The target is a DUF35 domain-containing protein from a Candidatus Bathyarchaeota archaeon.

Target sequence: MSEYLVSKFWEGVNNEELNGCECTSCGKLMLPARIICPSCGSRDLTDKGYKGTGTVKTKTKIHVPLPRFQSISPHGVGIIDLDEGVSISGLLLDDPEIGDRVKAVYLEDGEKKLLAFKPT

Starting nanobody, numbered sequentially along the chain: QVQLQESGGGLVQAGGSLRLSCAASGNKYFILAEGWYRQAPGKEREFVASINFRGRTDYADSVKGRFTISRDNAKNTVYLQMNSLKPEDTAVYYCAVVEVEVGFGFELKEYWGQGTQVTVSS

A model of the two together, with the target as the first chain:
Amino acid sequence: MSEYLVSKFWEGVNNEELNGCECTSCGKLMLPARIICPSCGSRDLTDKGYKGTGTVKTKTKIHVPLPRFQSISPHGVGIIDLDEGVSISGLLLDDPEIGDRVKAVYLEDGEKKLLAFKPT
Amino acid sequence: QVQLQESGGGLVQAGGSLRLSCAASGNKYFILAEGWYRQAPGKEREFVASINFRGRTDYADSVKGRFTISRDNAKNTVYLQMNSLKPEDTAVYYCAVVEVEVGFGFELKEYWGQGTQVTVSS
């Protein structure tokens, strides 16, 4: 994935947006945005913002490599299947189970935001 | 790349106080947690204190009640207030941060400061 496209996605998260694209030729939804549709090869792509609601697909505990950081780590990270049909990873708040409904929240630390998901 | 600038070390009498600072800059992503470690001559580096982005803290038993970690999110700076210092607190103190990226994968990166000397005389 190109550094430019990854950087644009994170700029979107810092503005509390989940930005990808849609292929206007075949309707494929993508997150993050791409320059060529992986389904049909078209370059006719338009911006698509995602709502951030979805379902937990996977969950795992975060393992920080430094001693004693584990006690203060976030509960976990997971892959979320967004309602629009694309997936994204984020921190999991309040320990949801696989299959639970969640929504995006944006945790703030100075100028940076972190994509997280919490139970609805 | 995250750059860490430590300050506040020095020589102090037993029973005195020092405040260490660690300013982070140049991070591309979110800083998940910060902490302090220390290393005395001839000993292994040991954990002192940590704080995460939500303010949850942890302390080594040897410093509980004497040391306080805090964070100024707006400045990306973590502080270690060290009170009631003892000669056994003498060490080089290192700050460490953990930066996290999520979205299209999951990545943790750790960064270390160069260390600041704290010397507690009896």
């Amino acid at each position: 994935m190109s550094e430019y496209l990854v950087s644009k996605f994170w700029e979107g998260v810092n503005n509390e947006e989940l930005n990808g694209c849609e292929c206007t030729s075949c309707g494929k939804l993508m997150l993050p945005a791409r320059i060529i549709c992986p389904s049909c090869g078209s370059r006719d792509l338009t911006d698509k913002g995602y709502k951030g609601t979805g379902t937990v697909k996977t969950k795992t505990k975060i393992h920080v490599p430094l001693p004693r950081f584990q006690s203060i780590s976030p509960h976990g990270v997971g892959i979320i299947d967004l309602d629009e049909g694309v997936s994204i990873s984020g921190l999991l708040l309040d320990d949801p189970e696989i299959g639970d409904r969640v929504k995006a929240v944006y945790l703030e630390d100075g100028e940076k935001k972190l994509l997280a998901f919490k139970p609805t | 790349q995250v750059q860490l600038q430590e300050s506040g070390g020095g020589l102090v009498q037993a029973g005195g106080s020092l405040r260490l600072s660690c300013a982070a800059s140049g991070n591309k992503y979110f800083i998940l947690a910060e902490g302090w470690y220390r290393q005395a001559p001839g000993k292994e580096r040991e954990f002192v204190a940590s704080i995460n982005f939500r303010g949850r803290t942890d302390y080594a038993d040897s410093v509980k009640g004497r040391f306080t970690i805090s964070r100024d999110n707006a400045k990306n700076t973590v502080y270690l207030q060290m009170n009631s210092l003892k000669p056994e607190d003498t060490a080089v103190y290192y700050c460490a941060v953990v930066e996290v990226e999520v979205g299209f994968g999951f990545e943790l990166k750790e960064y270390w400061g160069q260390g600041t000397q704290v010397t507690v005389s009896s």

All structures and binding effects described here are computed predictions, not laboratory measurements.

## Mutant 1: L32→A/F104→I

In the starting nanobody, our first parent, CDR1 residue L32 grazes target L91, while F104 in CDR3 rests against target M1, F9, L31 and P32. Against the parent, L32→A/F104→I loses on predicted affinity and is dropped. No reliable pose emerges. Shrinking both side chains may cost hydrophobic contact, but their effects cannot be separated.

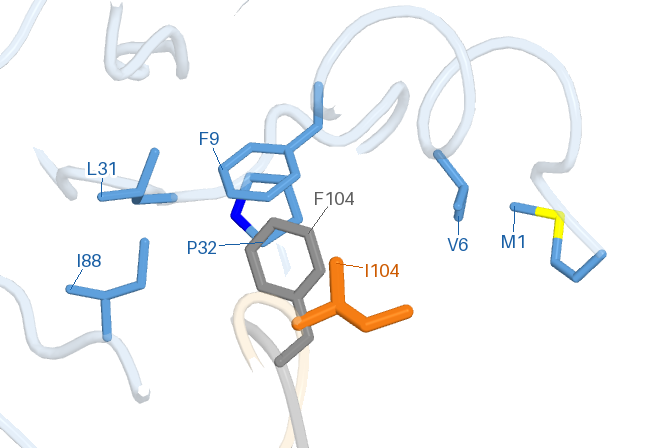
F104→I among target M1, F9, L31 and P32, with the old side chain gray, the new one orange and target residues blue. These views use one predicted model apiece and draw its polar contacts as dashes; the description keeps to bonds found in a majority of the models.

## Mutant 2: Y59→E

Y59 in CDR2 hydrogen-bonds to target R68 through its backbone. The computed outcome for Y59→E is flat for binding, so the parent stays. Glutamate makes the same bond, probably because a backbone contact depends little on the side chain.

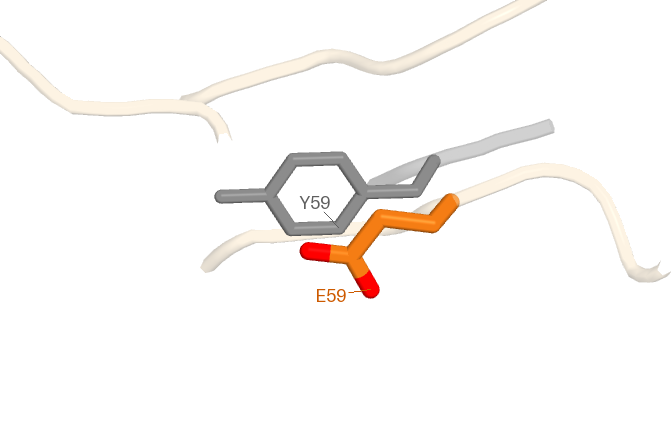
Y59→E, with no target residue near enough to be drawn.

## Mutant 3: K28→Y/V102→L

K28 in CDR1 brushes target E3 and K112, and V102 in CDR3 sits against G90 on a target strand. Compared with the parent, K28→Y/V102→L ranks lower for predicted binding and is discarded. It has no dependable pose, so there are no contacts to explain the loss.

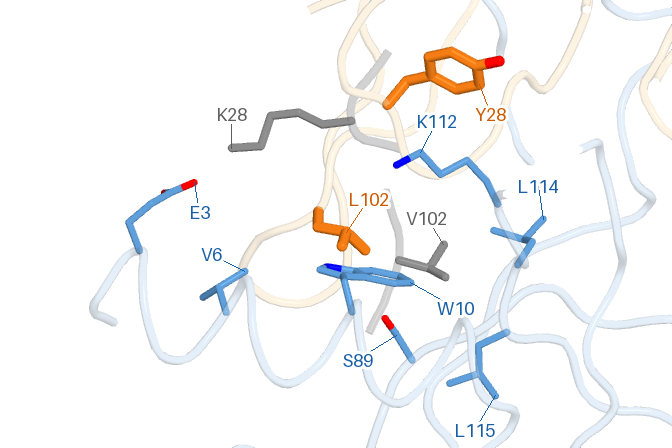
V102→L and K28→Y laid onto the parent's pose, near target E3, W10, K112 and L115.

## Mutant 4: A33→I

The methyl group of A33 in CDR1 touches F69 in a target loop. Predicted affinity after A33→I is essentially unchanged, and alanine stays. Isoleucine keeps that contact and also reaches target V64, I72 and S73. There seems to be room here, but filling it brings no clear reward.

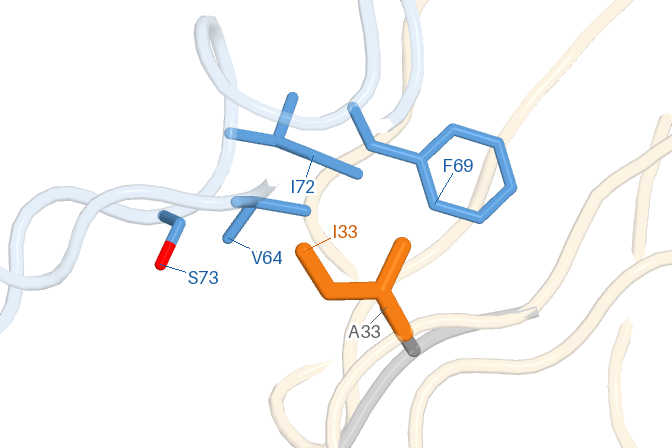
A33→I beside target V64, F69, I72 and S73.

## Mutant 5: L32→W/G105→I

Binder L32 only skims target L91, while the backbone of G105 in CDR3 hydrogen-bonds to target S89. Modelling L32→W/G105→I gives about the same binding, and neither substitution is kept. Tryptophan spreads over target I62, L91 and L114, but I105 has no stable contact. A gain at one site may offset a loss at the other.

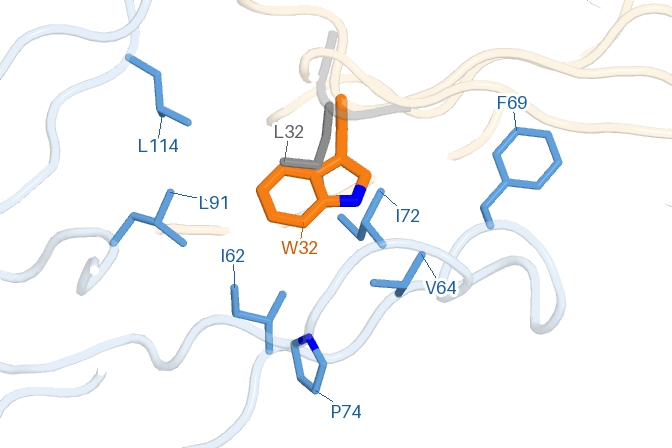
L32→W with target I62, L91 and L114 nearby.

## Mutant 6: R56→N

R56 in CDR2 leans on target I72. With R56→N, predicted binding strength holds about level, and the parent stands. Asparagine touches the same residue, suggesting that this contact needs neither arginine's length nor its charge.

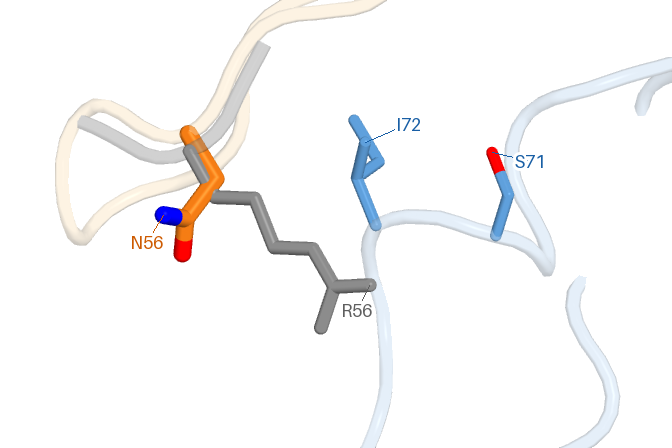
R56→N next to target S71 and I72.

## Mutant 7: F30→W/D58→S

F30 in CDR1 lies against target L107, D109 and L114. D58 in CDR2 forms a salt bridge with target R68 and a hydrogen bond with S71. F30→W/D58→S loses to the parent on predicted affinity and is set aside. Its pose is uncertain. Serine cannot form the salt bridge and tryptophan may be too bulky, so either could be responsible.

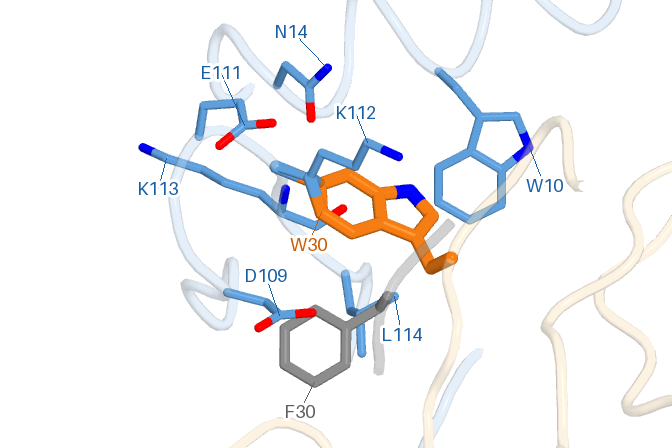
F30→W near target W10, D109, K112 and L114.

## Mutant 8: E101→F

E101 in CDR3 has no lasting contact with the target. The computed effect of E101→F is positive for binding, and this mutant becomes the parent. The ring meets target V6, as does binder F104, while binder V102 gains target L114 and L115. A hydrophobic side chain probably suits this nonpolar patch better than a charged one.

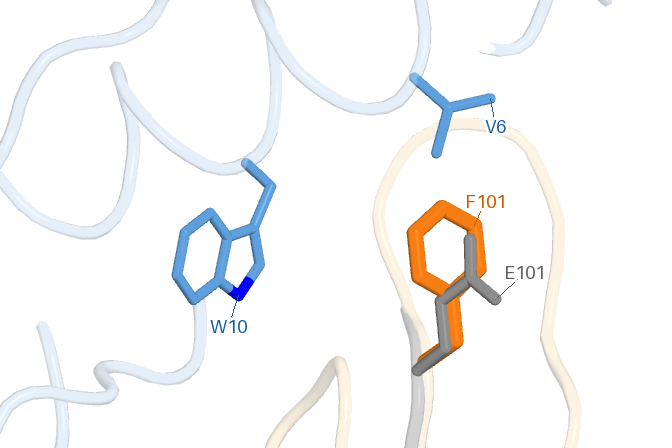
E101→F beside target V6 and W10.

## Mutant 9: V100→I/F104→I

In CDR3, V100 touches target L114, and F104 now contacts target M1, V6, F9 and P32. V100→I/F104→I ranks above the parent for predicted binding, and both substitutions carry forward. I100 stays on L114, while I104 trades M1 for target L31. Either may fit more snugly. F104→I was also in mutant 1, so that loss may reflect L32→A or the different parent.

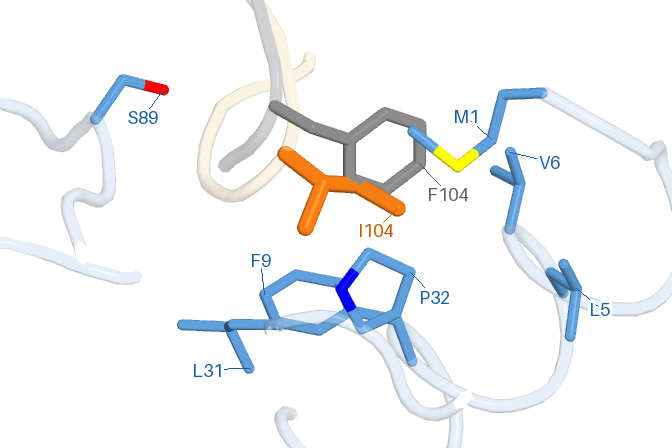
F104→I among target V6, F9, L31 and P32.

## Mutant 10: F53→L/A96→D

F53 in CDR2 rests on target L107, and A96 at the base of CDR3 lightly touches target L66. Predicted affinity after F53→L/A96→D is reduced, so the pair is dropped. L53 keeps L107 and adds target H75, but binder Y37 loses its hold on target P67. A charge beside nonpolar L66 is a plausible cause, though it is not tested alone.

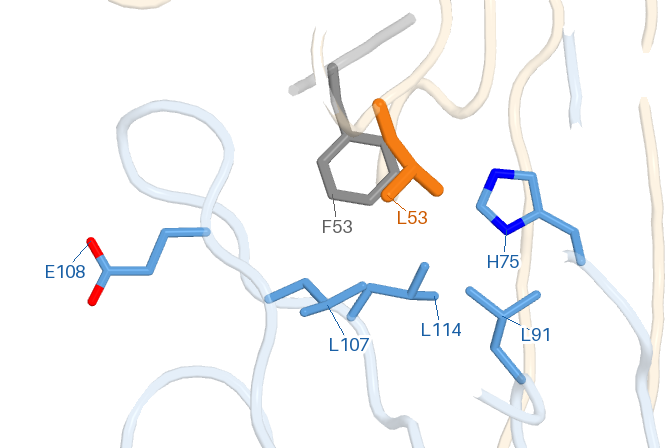
F53→L near target H75, L91 and L107.

## Mutant 11: E110→P

E110, late in CDR3, lies against target L66. Modelling E110→P gives improved binding, making this the parent. Proline settles on target P65 and binder W112 gains target P67, although CDR2 loses hydrogen bonds to target S71 and I72. Proline may stiffen CDR3 while matching this nonpolar loop better than glutamate does.

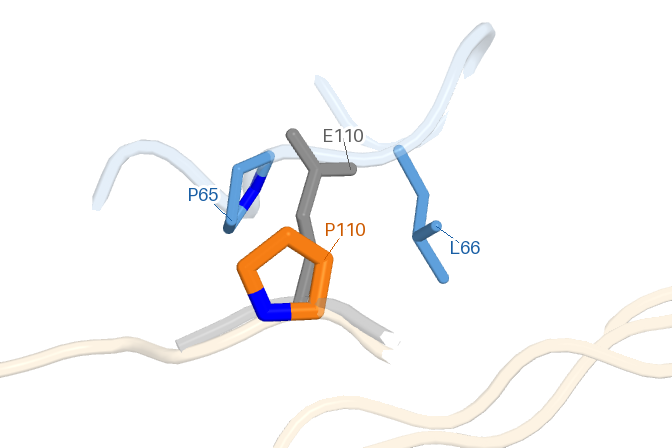
E110→P alongside target P65 and L66.

## Mutant 12: G103→Y

G103 in CDR3 uses its backbone to hydrogen-bond with S89 on a target strand. With G103→Y, predicted binding strength shrinks, and glycine stays. Tyrosine reaches target M1, V6, F9 and P32, but the S89 bonds vanish and binder I104 loses V6 and F9. The ring apparently displaces its neighbour and disrupts the backbone pairing.

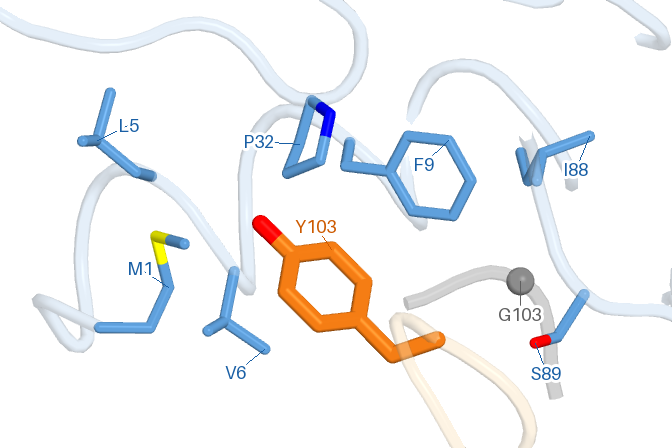
G103→Y with target V6, F9, P32 and S89.

## Mutant 13: V102→T/I104→F

Binder V102 contacts target G90 and L115, and I104 sits against target V6, F9 and P32. Against the parent, V102→T/I104→F loses on predicted affinity and is not kept. Threonine hydrogen-bonds to the L115 backbone, and phenylalanine adds target M1. Burying a hydroxyl may cost more than the bond returns, or the ring may fit less well.

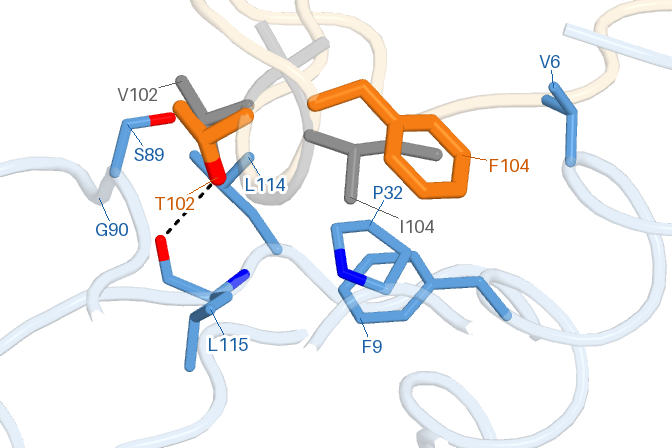
V102→T and I104→F near target F9, P32, G90 and L115.

## Mutant 14: I104→F/L108→R

Binder I104 again starts on target V6, F9 and P32, while L108 in CDR3 touches target P65. The computed outcome for I104→F/L108→R is negative for binding, so the parent remains. F104 keeps the same partners, and arginine leaves P65 to bond with the backbone of target H63. Two losses sharing I104→F hint that isoleucine is preferred, although neither isolates it.

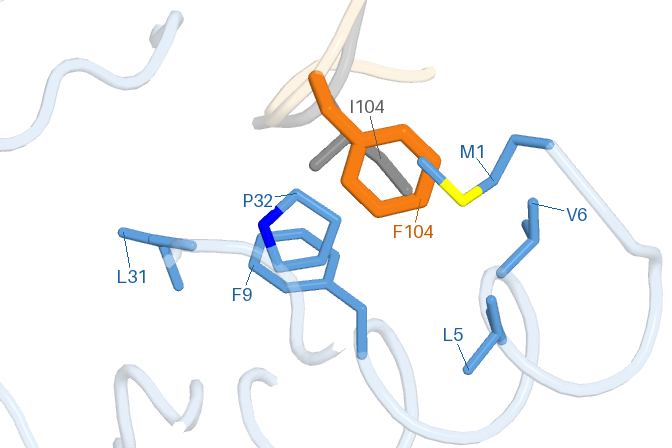
I104→F among target V6, F9, L31 and P32.

## Mutant 15: S50→T

S50 in CDR2 sits against target F69. S50→T ranks about level with the parent for predicted binding and is not adopted. Threonine touches the same ring, and its extra methyl group seems to add little.

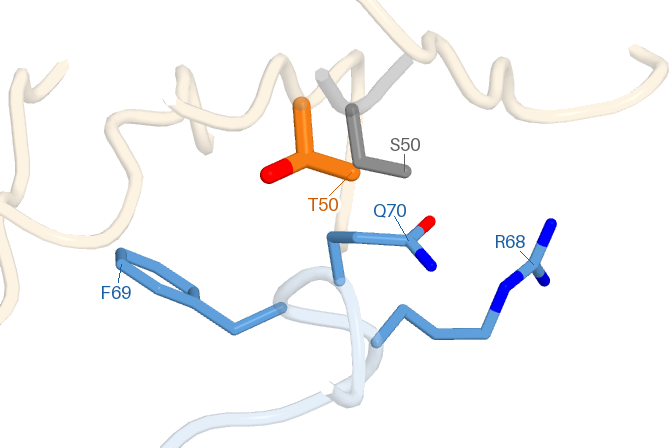
S50→T beside target R68, F69 and Q70.

## Mutant 16: F30→P/A96→S

Binder F30 now spans target L107, E108, D109, K113 and L114, and A96 touches target L66. Predicted affinity after F30→P/A96→S is roughly unchanged, leaving the parent in place. Proline contacts target W10, D109 and L114, serine keeps L66, and the backbone of binder I31 bonds to D109. The new contacts may compensate for losing the aromatic ring.

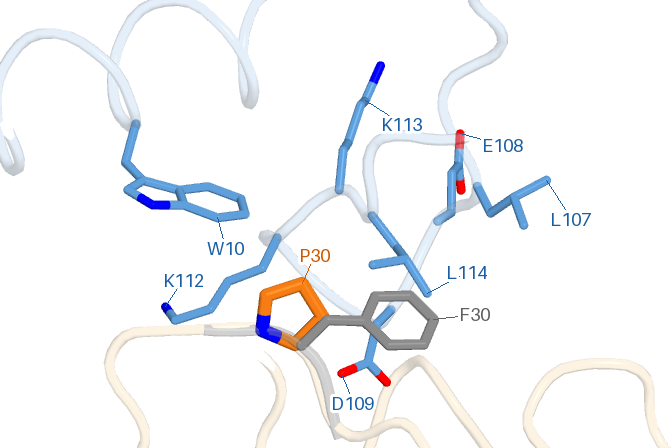
F30→P near target W10, L107, D109 and L114.

## Mutant 17: L32→Y/F101→L

Binder L32 makes only glancing contact with target I62 and V64, while F101 now rests on W10 in a target helix. Modelling L32→Y/F101→L gives improved binding, and both are kept. Tyrosine lies against target I62, S73 and H75 and hydrogen-bonds to H75, while leucine holds on to W10. Tyrosine's mix of packing and polar contact is an appealing explanation, but leucine may also contribute.

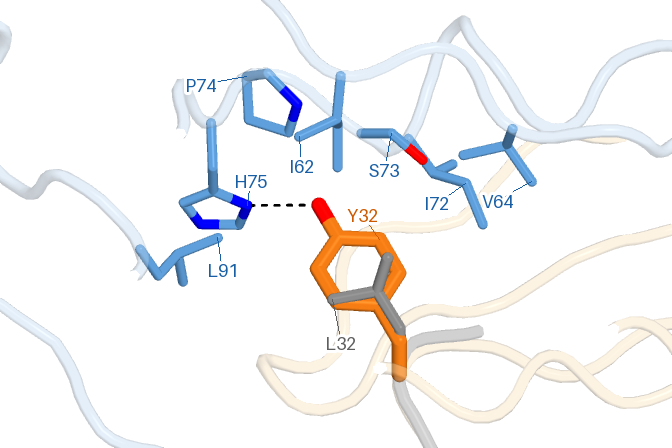
L32→Y among target I62, V64, S73 and H75.

## Mutant 18: G35→S

G35 in CDR1 is just within reach of target F69. With G35→S, predicted binding strength falls, so glycine is retained. Serine presses against F69, and binder Y37 loses its contact with that ring. Even a small side chain may crowd this spot.

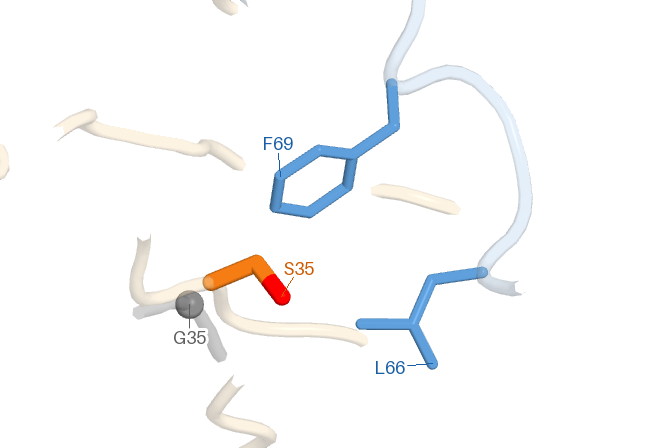
G35→S next to target L66 and F69.

## What this target wants

The best design is mutant 17, which carries L32→Y/V100→I/E101→L/F104→I/E110→P relative to the start. It is predicted to bind far better than the starting nanobody, and its interface is modelled with confidence.

Final sequence: QVQLQESGGGLVQAGGSLRLSCAASGNKYFIYAEGWYRQAPGKEREFVASINFRGRTDYADSVKGRFTISRDNAKNTVYLQMNSLKPEDTAVYYCAVVEILVGIGFELKPYWGQGTQVTVSS

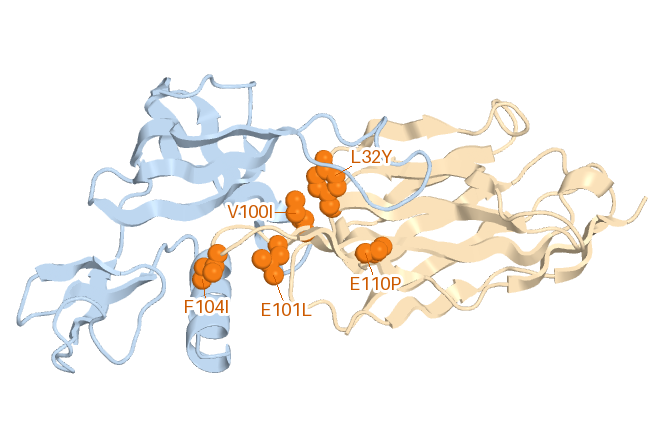
The final complex, with the target pale blue, the binder pale orange and side chains that differ from the start as orange spheres.

The predictions favor a largely hydrophobic CDR3. Binder I100 and V102 cover target L114, G90 and L115, while L101 and I104 meet target W10, F9 and P32. Binder F106, L108 and P110 line the target loop from I62 to L66. The clearest evidence comes from replacing glutamate with a nonpolar residue at 101 and at 110, each tested alone. Glycines at 103 and 105 preserve backbone bonds to target S89.

Elsewhere, the favored design has a tyrosine at 32 reaching target H75, Y37 holding target P67, and an acidic D58 paired with target R68, though none of these is tested alone. Binder positions 33, 50, 56 and 59 tolerate the substitutions tried.

The predictions argue against adding side chains at binder G35 and G103 and, less certainly, against charges at 96 and 108 or replacing V102. Extra contacts alone are a poor guide, especially when they come at a neighbour's expense.